# Nanobody mutations against a Vibrio YheU family protein

Target, a YheU family protein from Vibrio: MRIPHHLLSEETFESLVSQFVSEVEGSDLDPTLFSDRVQSAKDLIEKGEIIILFSEMEEAPFLLTKSQCIERFKRIPEYLS

Starting nanobody, numbered sequentially along its chain: QVQLVESGGGSVQAGGSLRLSCAASGSLSSFNAVGWFRQAPGKEREGVAALRTDDGSTYYANSVKGRFTVSLDNAKNTVYLQMNSLKPEDTALYYCAAIRTRLYPSGRVSMKIYWGQGTQVTVSA

This is the structural model for those sequences.
């Protein structure tokens, strides 16, 4: 299920995005400020380039890029679907 | 731990209106979001409308935008769905939902959805 970020509290949204950014390959070698990378990811979520999904099995939200969604699901999920 | 009880379902002709109510056993303002999902026979459950409890912002499925309105009465611990201009494709079992997110010390995020029993809406042509 794809969810809009507004269904998450601000603190859970911040943590989710921060974790996603910290897990990007080469993140510890990136000279860009972490806070700037977090904000860039938030902007991509707003544009729909990074997708928030809900895992029923884990009872947890997670993030995928559009490309990862297409690779995994063969489509981009609709909101609240 | 919250119990959600839907009411207001029924049969109506196309173009008609219904108002669904969902009474909660506890404070809905303690949840991050509240809203409505529906399931038609042979289809997956889909989100219809939701309301964020901190700032009152709303989300609607594209198929219901402009026809349905979600609202929250904190004093009564009740969330409503006003359904106008109903179509046969709106026929479904409608579920109230309350959504709680939690941030753990580890930085992990969880999201839990609490469901009501559902109320049937049937729209005839």
């Amino acid at each position: 299920m794809r969810i809009p970020h507004h269904l998450l509290s601000e603190e859970t949204f911040e943590s989710l995005v921060s974790q996603f950014v910290s897990e990007v390959e080469g993140s510890d070698l990136d000279p860009t400020l972490f806070s700037d990378r977090v904000q860039s990811a938030k902007d991509l979520i707003e544009k729909g380039e990074i997708i928030i999904l809900f895992s029923e099995m884990e009872e947890a939200p997670f993030l995928l890029t559009k490309s990862q969604c297409i690779e995994r699901f063969k489509r981009i999920p609709e909101y609240l679907s | 731990q919250v119990q959600l009880v839907e009411s207001g379902g029924g049969s109506v002709q196309a173009g008609g209106s219904l108002r669904l109510s969902c009474a909660a056993s506890g404070s809905l303002s303690s949840f991050n979001a509240v809203g409505w999902f529906r399931q038609a026979p042979g289809k997956e459950r889909e989100g219809v409308a939701a309301l964020r409890t901190d700032d009152g912002s709303t989300y609607y499925a594209n198929s219901v935008k402009g026809r349905f309105t979600v609202s929250l009465d904190n004093a009564k611990n009740t969330v409503y769905l006003q359904m106008n201009s109903l179509k046969p494709e709106d026929t479904a079992l409608y579920y109230c939902a309350a959504i709680r997110t939690r941030l753990y010390p580890s930085g992990r995020v969880s999201m839990k959805i609490y469901w009501g029993q559902g109320t049937q809406v049937t729209v005839s042509a």

All structures and outcomes here are computer predictions, not laboratory measurements.

## CDR2 and the target's H6

Is the S57→Y variant going to bind the target worse? No, it is predicted to bind better, and it becomes the incumbent, the best design so far. The binder's S57 has no lasting partner, whereas tyrosine reaches the target's H6, plausibly because its ring offers more surface. The binder's framework also picks up contacts, so the benefit may extend beyond this pair.

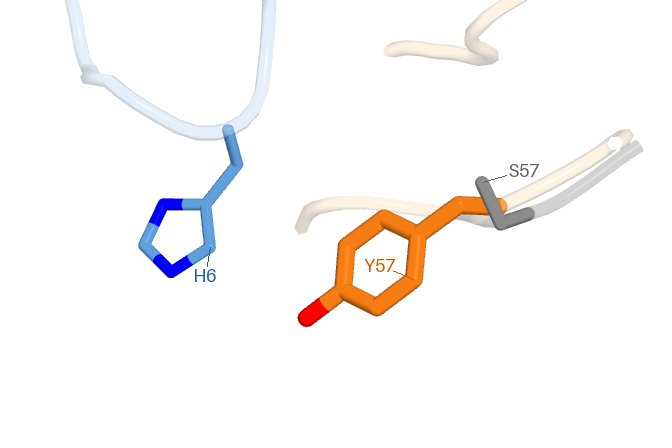
S57→Y beside target H6, with the old binder laid onto the new pose, the old side chain gray, the new one orange and target residues blue. The close-ups each come from a single predicted structure, whose polar contacts are dashed; the discussion ignores those that don't recur across predictions.

## CDR3 along the target's helix

What happens to binding in the G107→V variant? It is predicted to go down. The binder's glycine hydrogen-bonds through its backbone to the target's S15, while valine only grazes S15 and Q19. A branched side chain may suit this loop poorly, though framework contacts also rearrange.

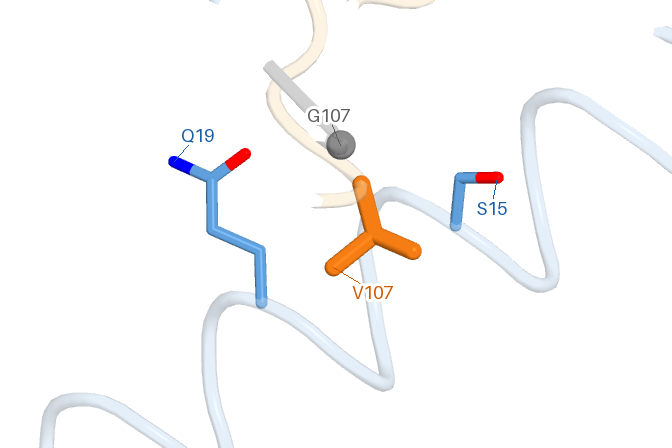
G107→V with target S15 and Q19.

True or false: V109→I makes the nanobody a weaker binder. True, in the prediction. Isoleucine keeps valine's contacts with the target's T12 and P61 and adds S15 and L16, but the binder's G107 shifts its hydrogen bond from target S15 to Q19. The extra bulk may nudge the loop out of place.

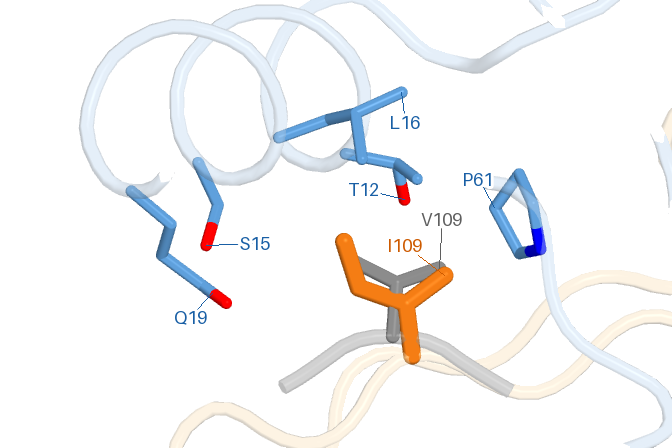
V109→I with target T12, S15, L16, Q19 and P61.

Does T101→V cost us anything in binding? No, predicted binding holds, and the incumbent stays. Both of these similarly shaped side chains merely brush the target's L8 and T12, so threonine's hydroxyl seems to contribute little.

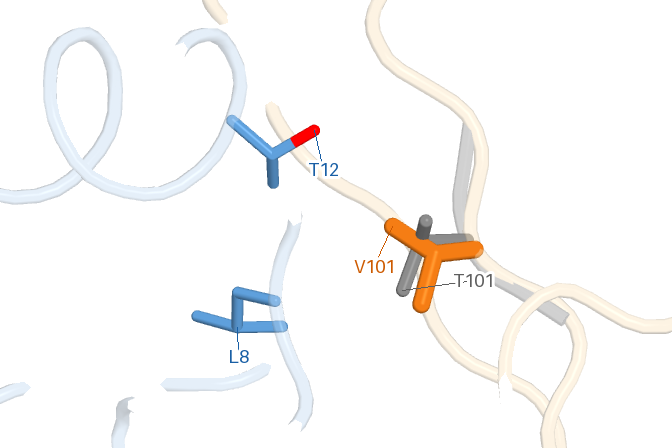
T101→V with target L8 and T12.

## The CDR1 and CDR3 contacts

Is A33→I a gain or a loss for binding? A predicted gain, and this variant becomes the incumbent. Like alanine, isoleucine rests against the target's L7, probably covering that leucine more fully. Elsewhere, the binder's R52 gains contact with target L8, and its F37 and G47 engage target L80 as earlier framework contacts fall away.

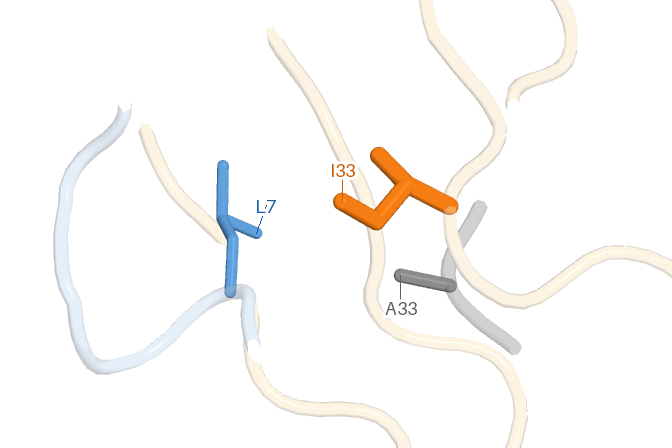
A33→I with target L7.

Does the new incumbent bind better with T101→V? No, it is expected to bind about the same, and the mutation is set aside. Contact with the target's T12 lightens, while the binder's M111 gains contact with target I3.

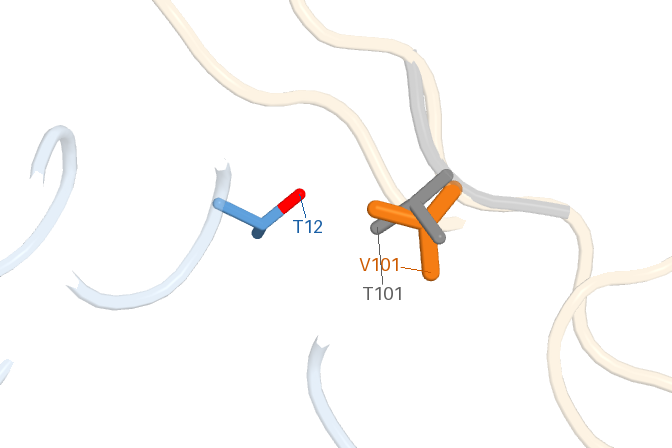
T101→V with target T12.

Is the M111→I variant going to bind worse? Yes, it is predicted to. Isoleucine retains methionine's contacts with the target's F54 and P61 and its backbone hydrogen bond to E59, so the local contacts do not explain the drop. Farther off, the binder's R52 loses its packing against target L8.

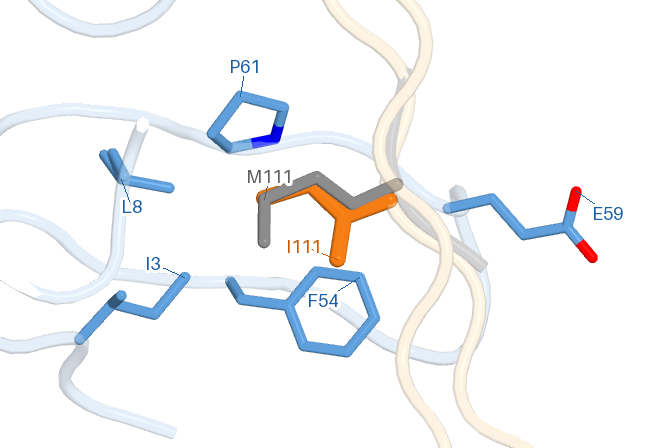
M111→I with target I3, L8, F54, E59 and P61.

What happens to binding with N32→M + T101→V? It is predicted to go up, and both mutations enter the incumbent. The binder's N32 has no regular partner, but the longer, nonpolar methionine lies against the target's L8 and S9. Position 101 still meets target T12. Since T101→V alone makes little difference, methionine is the likelier cause, although it is never tested alone.

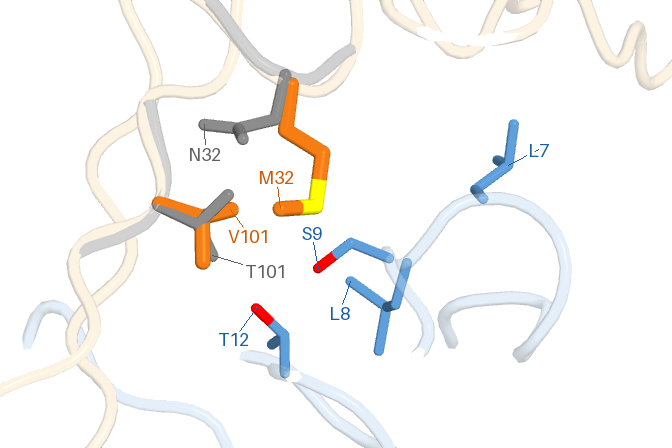
N32→M + T101→V with target L7, L8, S9 and T12.

## Loop positions near the target's S9 and F54

True or false: D54→L weakens binding. True, and the predicted loss is large. The binder's aspartate only skims the target's S9, and leucine loses even that. Contacts from binder R52 to target L8 and binder W115 to target M1 also vanish. Perhaps an acidic side chain helps organize CDR2 in a way leucine cannot.

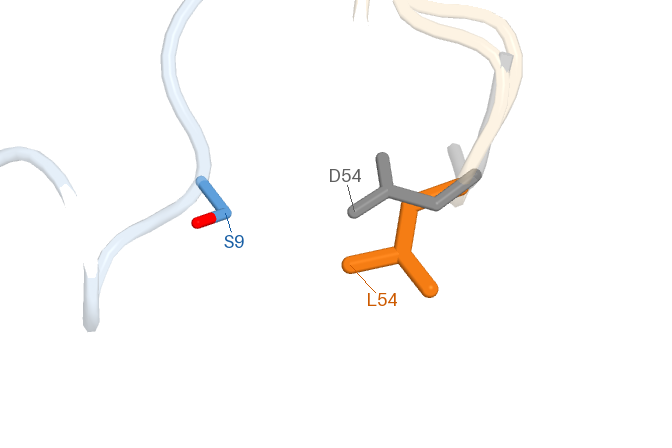
D54→L with target S9.

Does I99→L cost us anything? No, computed binding is about level, and the incumbent stands. Leucine sits more firmly against the target's F54 than isoleucine does, but the binder's L103 and G107 let go of target S15. These changes may cancel.

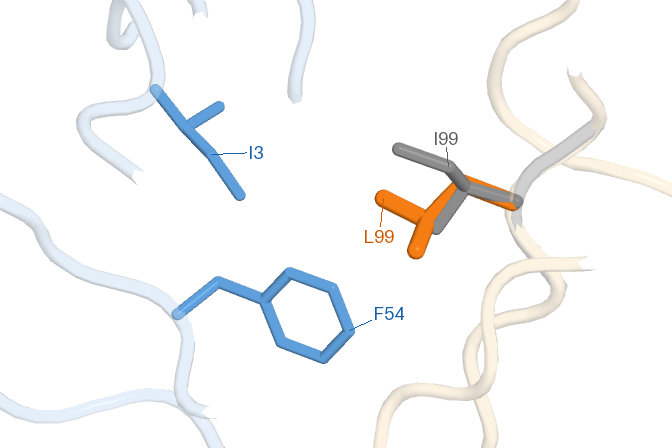
I99→L with target I3 and F54.

Is D54→E + G107→N a gain or a loss? The prediction is a wash, so neither is kept. Glutamate preserves the binder's negative charge and gets closer to the target's S9. Asparagine trades glycine's backbone hydrogen bond for packing against target S15 and Q19. Both substitutions appear tolerable, though one could be masking the other.

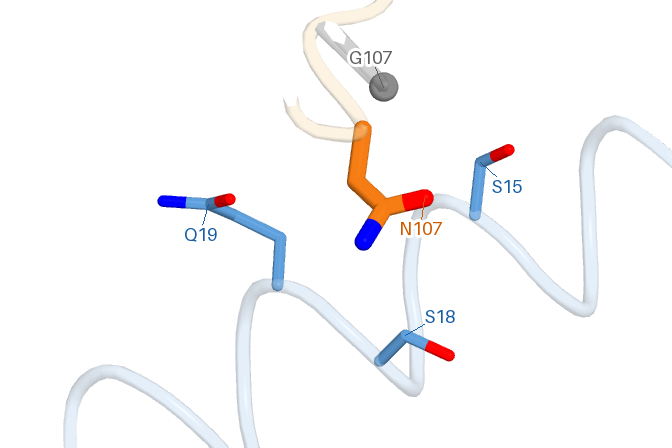
G107→N with target S15, S18 and Q19.

Does the nanobody bind better with R52→Y + I99→V? No, it is predicted to do far worse, with no reliable placement on the target. In the incumbent, R52 hydrogen-bonds to the backbone of target H6 and L8 and lies against L7 and L8, while binder I99 only grazes target F54. Losing arginine is the more plausible cause, but this pair cannot establish that.

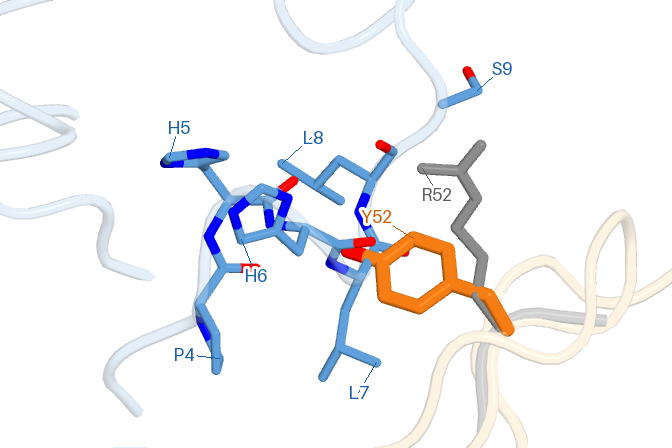
R52→Y, with the variant laid onto the earlier design's pose, beside target residues P4 through S9.

## Around the target's L7 and E59

Is the Y57→T variant going to bind worse? No, it is expected to bind about equally, and tyrosine stays. Threonine keeps the contact with the target's H6 but gives up L7. A ring is apparently dispensable in this background, and reaching H6, which the original serine fails to do, may matter more.

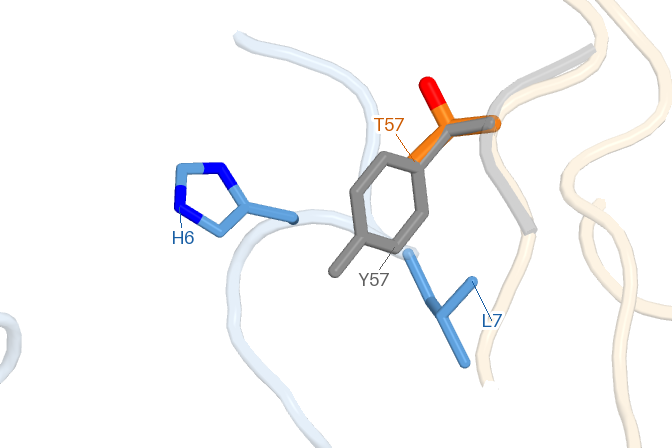
Y57→T with target H6 and L7.

What happens to binding with S110→A? It likely stays put, as does the incumbent. The binder's serine lightly touches the target's E59 and P61, and alanine just E59. Binder G107 loses its hydrogen bond to target S15 without an evident penalty, so that bond is probably not essential.

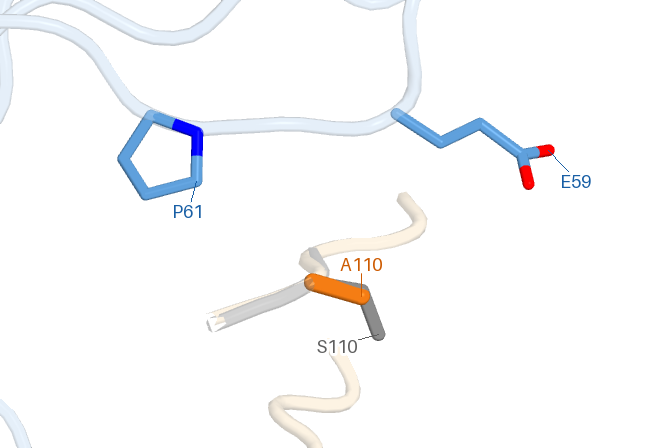
S110→A with target E59 and P61.

True or false: R52→Q + G107→Y makes a weaker binder. True, far weaker by prediction, and the complex can no longer be modelled with confidence. Glutamine is shorter than arginine and uncharged, so it may miss the target's backbone at H6 and L8. Tyrosine adds bulk where glycine meets target S15. Either could be responsible.

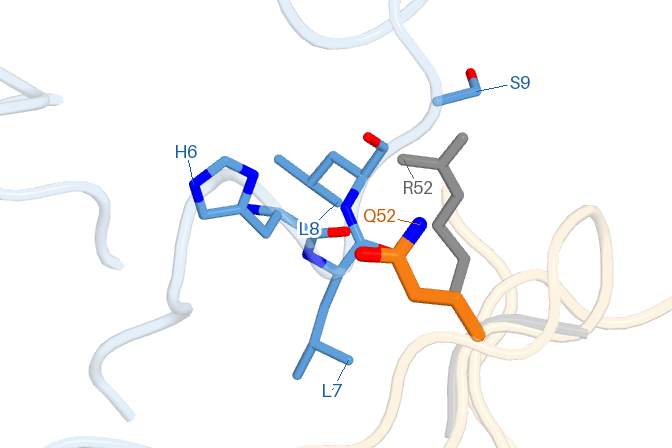
R52→Q, with the variant laid onto the earlier design's pose, beside target H6, L7, L8 and S9.

Does I33→Q + S110→K cost us anything? Yes, a great deal of predicted binding, and no dependable binding arrangement emerges. Glutamine replaces a nonpolar partner of the target's L7 with a polar one, and lysine adds length and charge where serine brushes target E59 and P61. The mismatch with L7 is a reasonable suspect, but the effects are not separated.

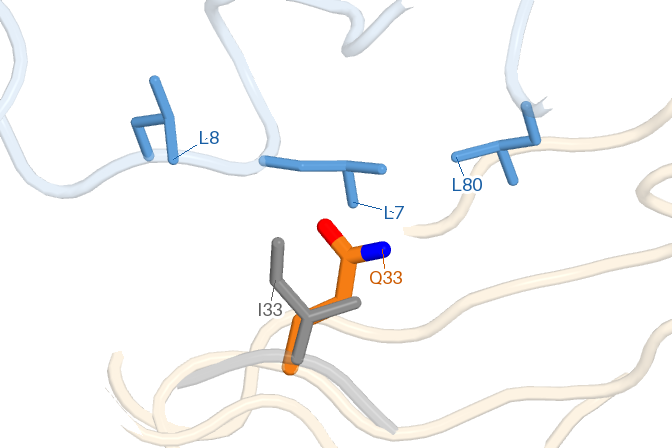
I33→Q, with the variant laid onto the earlier design's pose, beside target L7, L8 and L80.

Is S110→N a gain or a loss? Seemingly neither, as computed binding hardly moves. Asparagine turns serine's glancing contact into a hydrogen bond with the backbone of the target's E59, yet that is not enough to displace the incumbent.

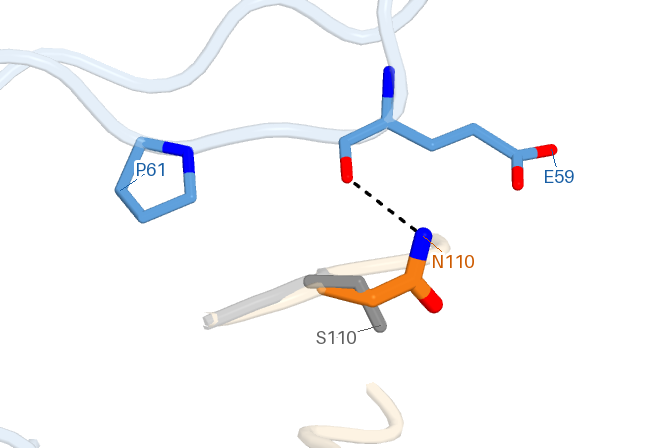
S110→N with target E59 and P61.

Does the nanobody bind better with I33→P + Y57→F? No, it is predicted to bind worse. Proline still meets the target's L7, and phenylalanine still meets H6 and L7, but the binder's M32 loses target L8 and its L103 and G107 lose S15. Proline may distort CDR1, though the missing tyrosine hydroxyl could also matter.

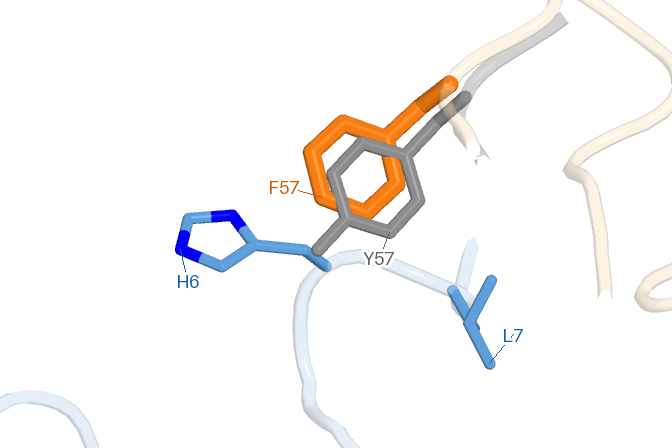
Y57→F with target H6 and L7.

## The whole interface

The best design is the incumbent from round 8, carrying N32→M + A33→I + S57→Y + T101→V. It is predicted to bind far better than the starting nanobody, with a confidently modelled interface.

Its sequence: QVQLVESGGGSVQAGGSLRLSCAASGSLSSFMIVGWFRQAPGKEREGVAALRTDDGYTYYANSVKGRFTVSLDNAKNTVYLQMNSLKPEDTALYYCAAIRVRLYPSGRVSMKIYWGQGTQVTVSA

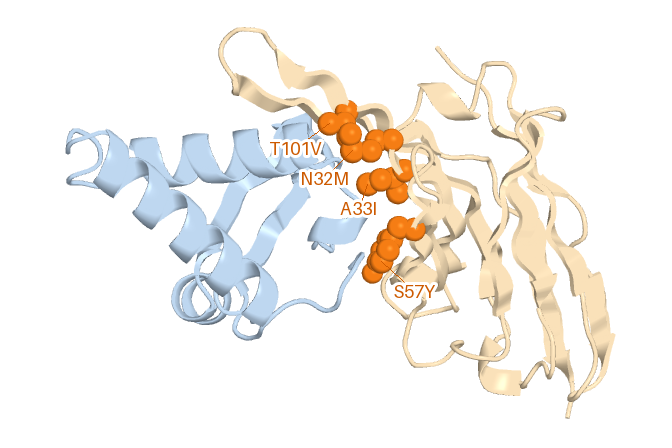
The final complex, with the target pale blue, the binder pale orange and side chains that differ from the start as orange spheres.

The predictions favor covering the target's H6 to S9 stretch with the binder's M32, I33 and a residue at 57 that reaches H6, such as tyrosine or threonine. They also favor keeping R52 for its hydrogen bonds to the target's backbone, although it is only ever replaced alongside another mutation, and an acidic residue at binder position 54.

In CDR3, they favor valine at 109 against the target's T12, L16 and P61, and methionine at 111 against I3, F54 and P61, with its backbone bonded to E59. The binder's L103 on target E11 and S15, its K112 salt bridge to E59, its I113 on F54 and E56, and its framework contacts with M1 and L80 also carry the modelled interface, but go untested. Binder positions 99, 101 and 110 accept conservative changes.

In the binder, the predictions argue against leucine at 54, valine at 107 and isoleucine at 109 or 111. With less certainty, since these come in pairs, they also disfavor replacing R52 or putting glutamine or proline at 33.